# Editing a minibinder against 4-hydroxy-tetrahydrodipicolinate reductase

The target is 4-hydroxy-tetrahydrodipicolinate reductase from Bacteroidota.

Target sequence: MKTKITIIGYGKMGKGVEVELKRLGADIHLIIDNEDDWALNWGKFLESDIAIEFTTPDTAIQNFKRCFDAGVPLITGTTGWYDRLDEVLEMAKKQNASFIYGSNFSIGAQLMFQLTSCFGKLMSQYEEYNCEIHETHHTTKLDAPSGTAVSLAQILLPELNRLQEWHLAPPLIDNSLPIYSHRVGEAIGEHTVTFSSSVDSLTITHQAHNRSGLIKGAVKALFWLLDHPGIYNFSDIFMSIK

Starting binder sequence: MTEEQRRRRAILEALLDILRDLLSEKIENGDSEAKRILSAAKSIVEEYGKSNGDIDAYANAKQNLRELRHKVKKELE

Predicted complex (target, then binder):
């Protein structure tokens, strides 16, 4: 008997999940994209072994409640609901739910965050090195710095006592971590953390080749949760997922 | 009974029905293990009924029924 997988949310990410599951030969039991789908398919949804959810902040918590009530393990990549995280975790605990949440299911991005934490800890001991972050994205990206670059800065700042904040560079600002944002052609996403001295430089780079990393990470988490019941932040457990 | 208690009961009965359907061929063929599993599942729902339907009893019943279903599905592979 194949694992019965339900996709909740059928936008760009949900369609990507469908493609990846089909590539792996997995059974897609049900696709739910609106309230009518829920009403018509509630009985079929109860047959689900696990669900994967990519919707909107406005719909996410109700989807979580339905999965918890049905006893269906759930992976969610929906963000924008985290102001109610404690409420959601309490509901999950009360129902003995299996639940993974995460803001970034890209394995490479998670590894970059782990390497950056270690990098900051090591380099904090050598004050001759100055830190900077560079990010490069396509010309149509409106926000700067990128969310990933801000995350890298937030990982580094606790390790680098001389730095109190980050800022968008130029200009350079004393005791502030510069982030340089570049907009180039059709660049998908590149992030560097560099420590430089008068004698050498050390750099960690993450370069995305396509947007499928999030989908693949979420699908790997889905299969991992089946064997590891519990409530998890993806950032805490991605190293255990193979 | 409250609306929430009715909903919980309906979900547990649906989970029991799903498990019964998975076991139906083996039970028709006289499989004693399948009969024991179905009997255990029925007992889970009965014990929930005696509990006044609180959230802890519901969570346990739901988890136990799904664990039985998972075990049955692995054995059918």
């Amino acid at each position: 008997m194949k694992t019965k997988i339900t996709i909740i949310g059928y936008g760009k990410m949900g369609k990507g999940v469908e493609v990846e599951l089909k590539r792996l030969g997995a059974d897609i039991h049900l696709i739910i994209d609106n309230e009518d789908d829920w009403a018509l398919n509630w009985g079929k949804f109860l047959e689900s072994d696990i669900a994967i959810e990519f919707t909107t902040p406005d719909t996410a918590i109700q989807n979580f409640k339905r999965c918890f009530d049905a006893g269906v393990p759930l992976i969610t990549g929906t963000t924008g609901w985290y102001d109610r995280l404690d409420e959601v975790l309490e509901m999950a605990k009360k129902q003995n739910a299996s639940f993974i949440y995460g803001s970034n299911f890209s394995i490479g991005a998670q590894l970059m965050f782990q390497l950056t934490s270690c990098f900051g800890k090591l380099m904090s001991q050598y004050e001759e090195y100055n830190c900077e972050i560079h990010e490069t994205h396509h010309t149509t990206k409106l926000d700067a710095p990128s969310g990933t670059a801000v995350s890298l800065a937030q990982i580094l700042l606790p390790e680098l006592n001389r730095l109190q904040e980050w800022h968008l560079a130029p200009p350079l600002i004393d005791n502030s971590l510069p982030i340089y944002s570049h907009r180039v052609g059709e660049a998908i996403g590149e992030h560097t953390v560099t420590f430089s001295s008068s004698v050498d430089s050390l750099t960690i780079t993450h370069q995305a080749h396509n947007r499928s990393g999030l989908i693949k990470g979420a699908v790997k988490a889905l299969f991992w949760l089946l064997d590891h019941p519990g409530i998890y932040n993806f950032s805490d457990i991605f190293m255990s997922i193979k | 009974m409250t609306e929430e208690q009715r909903r919980r009961r309906a979900i547990l009965e649906a989970l029991l029905d799903i498990l019964r359907d998975l076991l139906s061929e083996k039970i028709e063929n006289g499989d004693s293990e399948a009969k024991r599993i179905l009997s255990a599942a029925k007992s889970i729902v009965e014990e929930y009924g005696k509990s006044n339907g609180d959230i802890d009893a519901y969570a346990n019943a739901k988890q136990n029924l799904r664990e039985l279903r998972h075990k049955v599905k692995k054995e059918l592979e």

Every structure and outcome here comes from computational prediction, and none has been measured experimentally.

## Q63L

Each mutant is compared with the baseline, the best design so far, which at first is the starting binder. Q63, on the binder's third helix, hydrogen bonds to N96 in a target loop. Replacing it with leucine is predicted to weaken binding, and the mutant has no reliable placement on the target. Leucine's side chain cannot hydrogen bond, which probably explains the loss. Q63 stays.

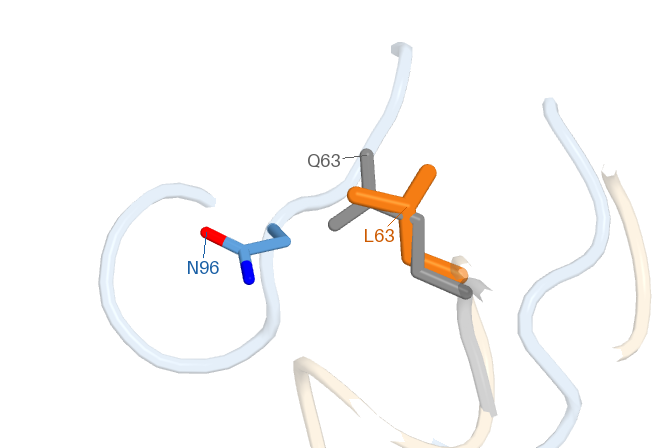
Q63L beside target N96, with the old side chain gray, the new one orange and target residues blue, as in all the close-ups. The close-ups each come from a single predicted structure, whose polar contacts are dashed; some don't hold up in repeat predictions, and the text doesn't count them.

## I18A

I18, on the binder's first helix, rests against L46 and E47 of a target helix. Trimming it to alanine weakens predicted binding and leaves the docking uncertain. A methyl group is probably too short to cover the nonpolar surface that isoleucine reaches, so I18 is kept.

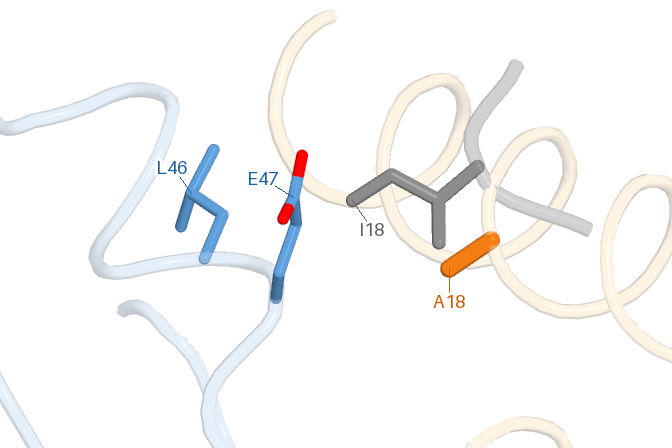
I18A with target L46 and E47.

## K73W

Near the end of the third helix, binder K73 lies against target M1 and forms a salt bridge with target D49. Tryptophan here is predicted to weaken binding greatly, and no convincing complex emerges. Lysine offers both a slim carbon chain for packing and a positive tip for the aspartate, a combination that a neutral ring presumably cannot replace. The edit is dropped.

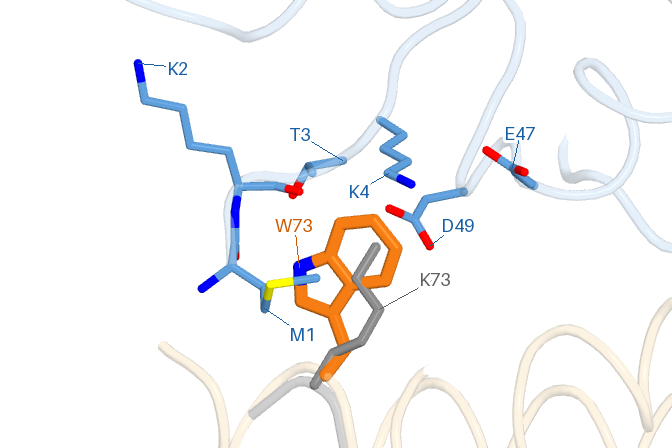
K73W laid onto the baseline pose, with target M1, K4, E47 and D49 among the residues drawn.

## I11H

I11, on the binder's first helix, packs against target W42 and D69. With histidine in its place, predicted binding is much weaker and the binder's position is unresolved. The flat, more polar ring may fit against the tryptophan less well than a branched hydrocarbon does. The baseline keeps I11.

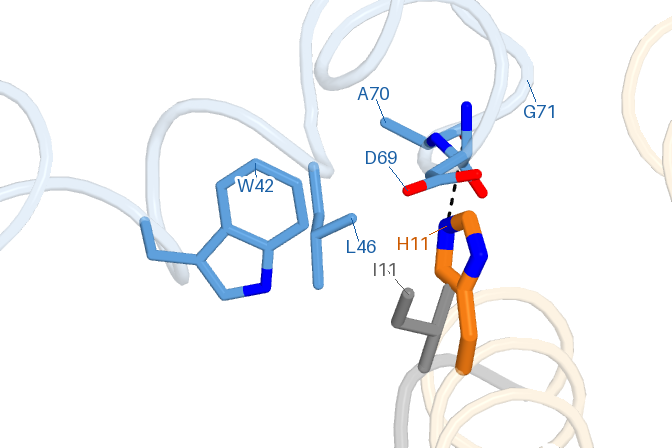
I11H near target W42, L46 and D69.

## I55L

Binder I55, early in the third helix, touches target Q95. Changing it to leucine is predicted to strengthen binding. L55 keeps that contact and also reaches target K94. Leucine branches farther from the backbone, which may help it lie along the carbon portions of these polar residues, and it generally suits helices better. This mutant becomes the baseline.

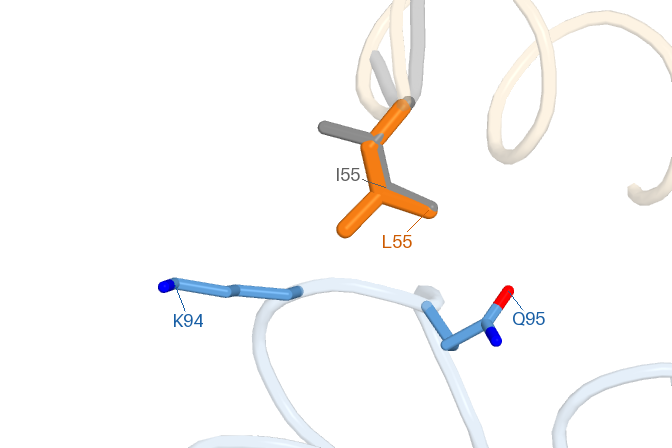
I55L with target K94 and Q95.

## K62Y

In the middle of the third helix, binder K62 hydrogen bonds to target Q95 and the backbone of target F68, while packing against A70 and G71. Tyrosine is predicted to weaken binding sharply, leaving no trustworthy pose. Lysine's flexible chain can bring a positive amino group to a backbone carbonyl, an arrangement that a rigid ring is unlikely to reproduce. K62 remains.

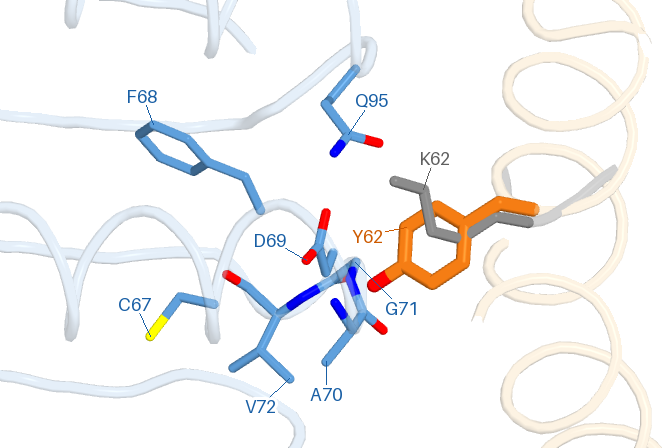
K62Y laid onto the baseline pose, near target F68, A70, G71 and Q95.

## L55K

Binder L55, which packs against target K94 and Q95, is changed to lysine. The predicted result is far weaker binding, with no clear docking arrangement. The edit trades compact nonpolar packing for a positive charge near the target's own K94, and either change could be costly. Leucine stays.

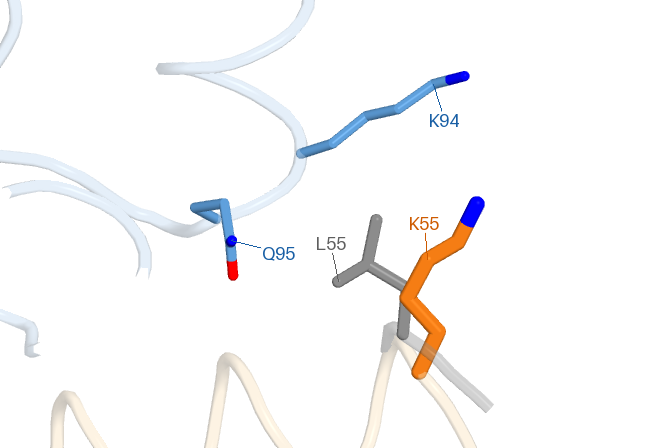
L55K beside target K94 and Q95.

## R69L

R69, on the binder's third helix, hydrogen bonds to the backbone of target L46 and E47. Substituting leucine is expected to weaken binding greatly, and the complex can no longer be modelled with confidence. Carbonyls near the end of a helix often lack partners, and arginine probably supplies donors that leucine cannot. R69 is retained.

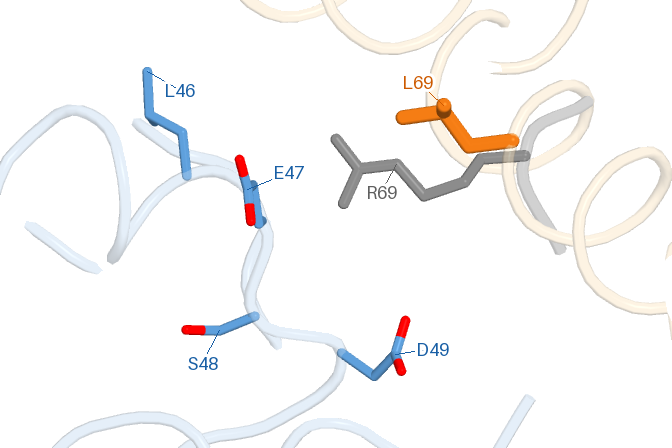
R69L with target L46, E47, S48 and D49.

## A59W

Binder A59 sits on the third helix against target Q95 and N96. Enlarging it to tryptophan brings a steep fall in predicted binding, and no dependable pose is found. If even a methyl group touches the target here, there is probably little room for a double ring. Alanine stays.

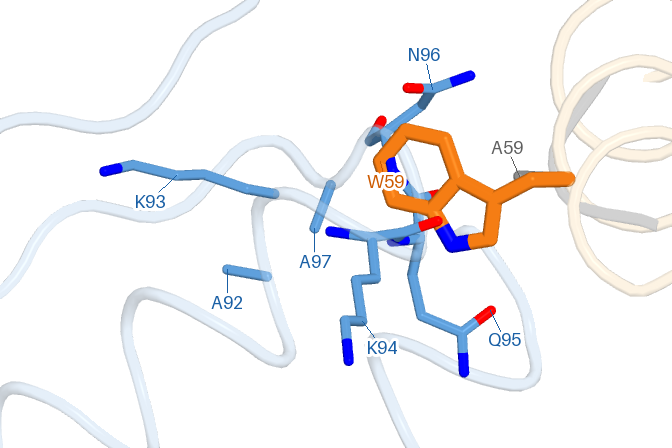
A59W laid onto the baseline pose, with target residues A92 through A97.

## Y58T+K62E

Binder Y58, on the third helix, hydrogen bonds to the backbone of target D69, while binder K62 engages target F68, A70, G71 and Q95. Changing them to threonine and glutamate is predicted to weaken binding severely, leaving the placement in doubt. Threonine may be too short to reach D69, and glutamate would face carbonyl oxygens with a negative charge. Their separate effects are unknown, and neither edit is kept.

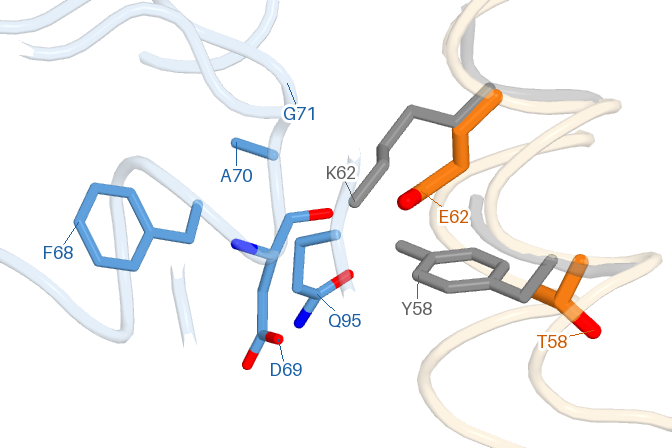
Y58T+K62E laid onto the baseline pose, with target F68 through G71 and Q95.

## A14N

A14, on the binder's first helix, only grazes target L46. Asparagine here makes predicted binding much weaker and gives no credible complex. So light a contact does not explain the size of the loss, though a larger polar group may crowd L46, and asparagine is a poor helix former. A14 is kept.

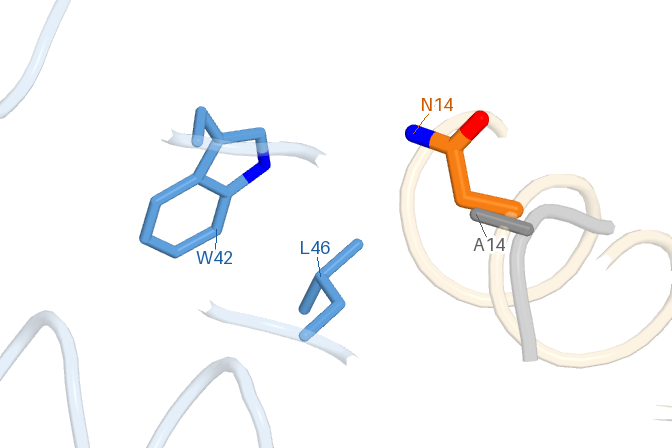
A14N near target W42 and L46.

## R20A+R66Q

R20, on the binder's first helix, has no consistent contact with the target. R66, on the third, hydrogen bonds to the backbone of target L46, S48, A70 and G71 and packs against G71 and V72. Changing them to alanine and glutamine is predicted to strengthen binding substantially.

A20 also makes no lasting contact, and Q66 keeps a hydrogen bond to the G71 backbone. Meanwhile, binder K62 gains a bond to the backbone of target Q95, and binder R69 to that of target S48. The shorter glutamine may let its neighbours settle, or alanine may steady the first helix, but neither edit is tested alone. Both enter the baseline.

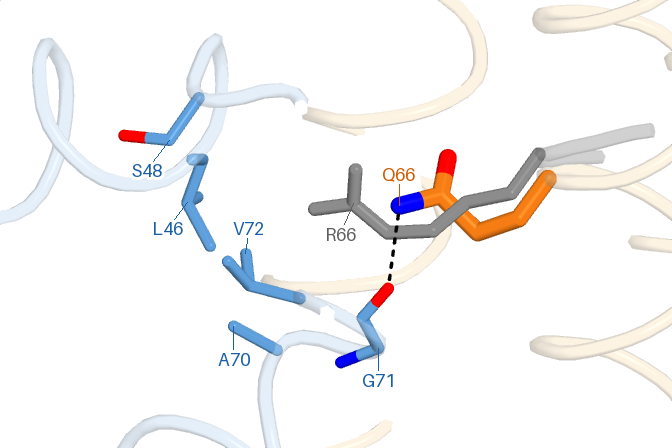
The R66Q edit with target L46, S48, A70, G71 and V72.

## Y58F

Binder Y58, which hydrogen bonds to the backbone of target D69, is changed to phenylalanine. This is predicted to weaken binding drastically, and the pose becomes unreliable. The edit removes only the hydroxyl, suggesting that the ring alone is insufficient and that the hydrogen bond matters. Y58 stays.

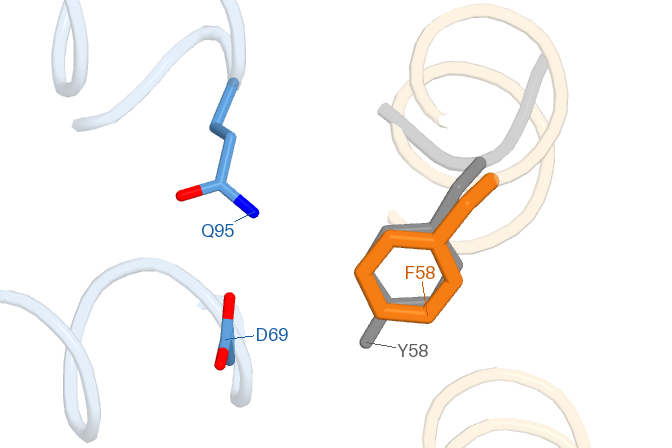
Y58F with target D69 and Q95.

## E77L

E77, the binder's C-terminal residue, lies just beyond the third helix and brushes target M1. Leucine at this position strengthens predicted binding. L77 packs against M1, although a salt bridge between binder K74 and target D227 disappears. A nonpolar partner for methionine seems to outweigh that loss, and E77L joins the baseline.

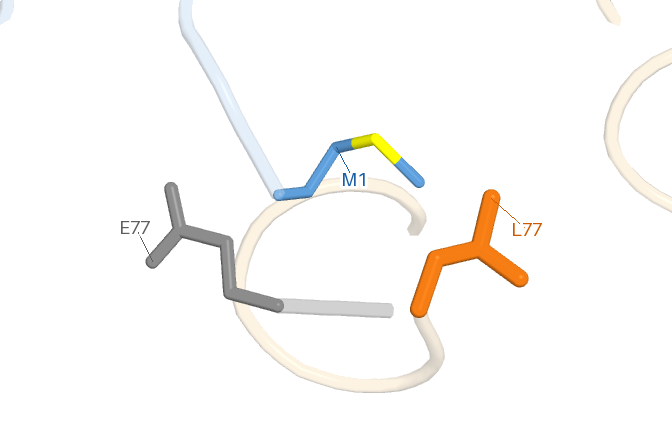
E77L beside target M1, with the old binder laid onto the new pose.

## L55Y

Binder L55, still resting on target K94 and Q95, is replaced with tyrosine. Binding is predicted to weaken considerably. Y55 makes no sustained contact with the target, so the extra bulk adds no packing. Together with the lysine mutant, this suggests a site suited to a medium-sized aliphatic residue. L55 remains.

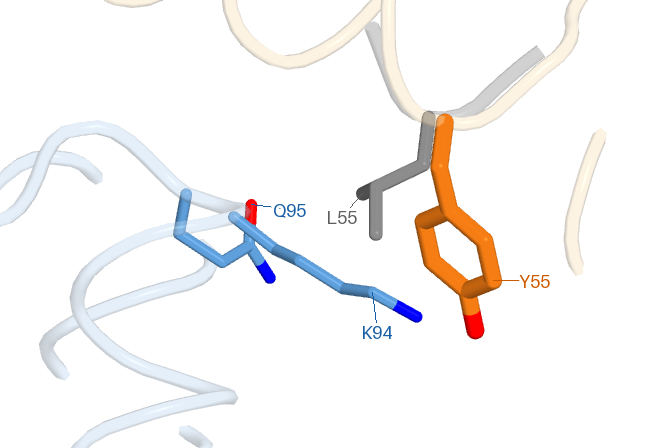
L55Y with target K94 and Q95.

## K73Q

Binder K73 now packs against target M1 and D49 and retains its salt bridge to D49. Glutamine produces a large drop in predicted binding, with no well-defined pose. Since a flexible polar residue fares poorly just as tryptophan does, the positive charge they both lack is the likeliest requirement. K73 is kept.

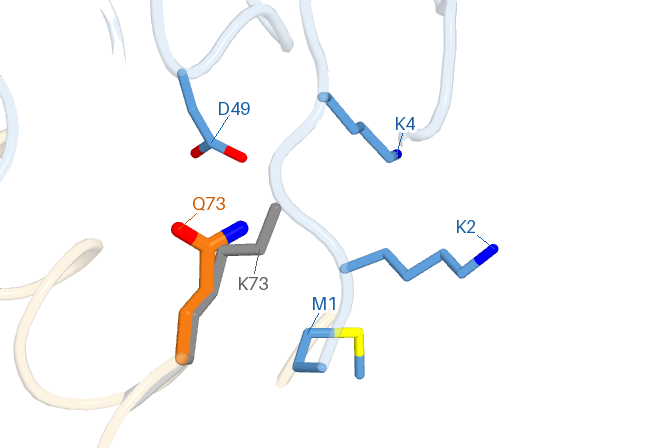
K73Q laid onto the baseline pose, with target M1, K2, K4 and D49.

## Y58L+L77A

Binder Y58 bonds to the backbone of target D69, and binder L77 packs against target M1. Replacing them with leucine and alanine is expected to weaken binding greatly, and the docking is uncertain. Losing the hydroxyl could be enough, judging by Y58F, but the contribution of L77A cannot be separated. Both edits are discarded.

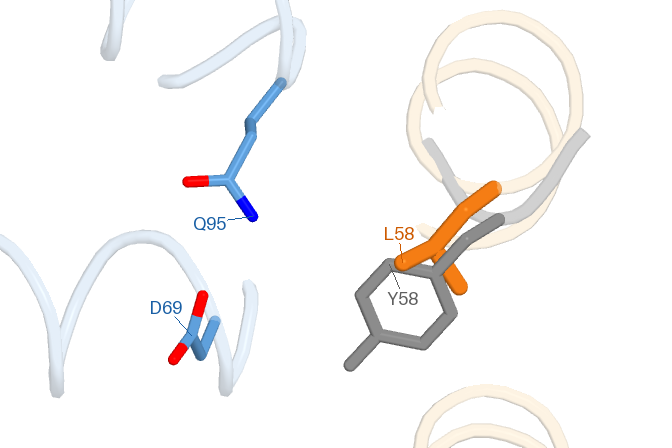
The Y58L edit with target D69 and Q95.

## A59L

Binder A59, which contacts target Q95 in this baseline, is changed to leucine. Predicted binding weakens markedly, and the mutant finds no secure placement. Leucine is smaller than tryptophan but probably still too large for the gap, so A59 stays.

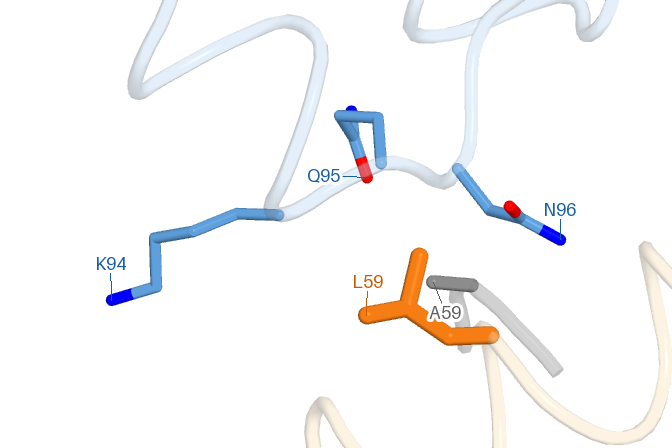
A59L near target K94, Q95 and N96.

## The best design

The best design carries R20A+I55L+R66Q+E77L. It is predicted to bind far more strongly than the starting binder, and its interface is modelled with confidence.

Final binder sequence: MTEEQRRRRAILEALLDILADLLSEKIENGDSEAKRILSAAKSIVEEYGKSNGDLDAYANAKQNLQELRHKVKKELL

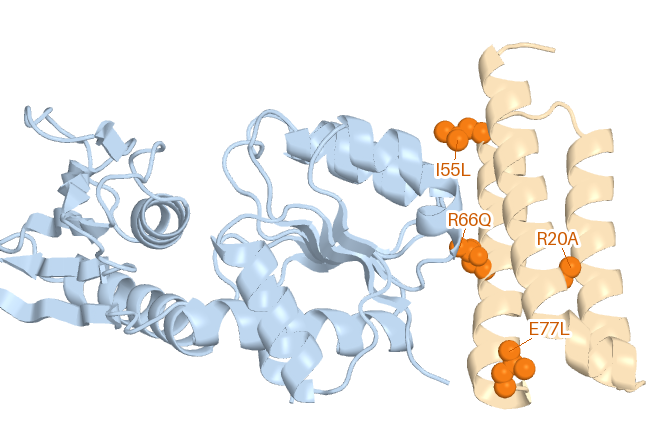
The final complex, with the target pale blue, the binder pale orange and the side chains that differ from the start as orange spheres.

## What this target wants from a binder

The predictions favor a third helix that presents hydrogen bond donors to the target's backbone: tyrosine at binder position 58 for D69, lysine at 62 for F68 and Q95, and arginine at 69 for L46 and S48. Glutamine at 66 bonds to the A70 and G71 backbone in the final model, though its benefit is seen only together with A20. Glutamine at 63 suits target N96, and lysine at 73 suits target D49. Binder R7 also pairs with target D69 but is never varied.

Around these polar contacts, the models prefer aliphatic packing: binder I11 on target W42, I18 on L46 and E47, L55 on K94 and Q95, and L77 on M1. Alanine is favored at binder positions 14 and 59.

The predictions argue against removing the hydroxyl at 58 or the positive side chains at 62, 69 and 73. They also disfavor leucine at 63, bulk at 59, asparagine at 14, histidine at 11, a shortened side chain at 18, and lysine or tyrosine at 55.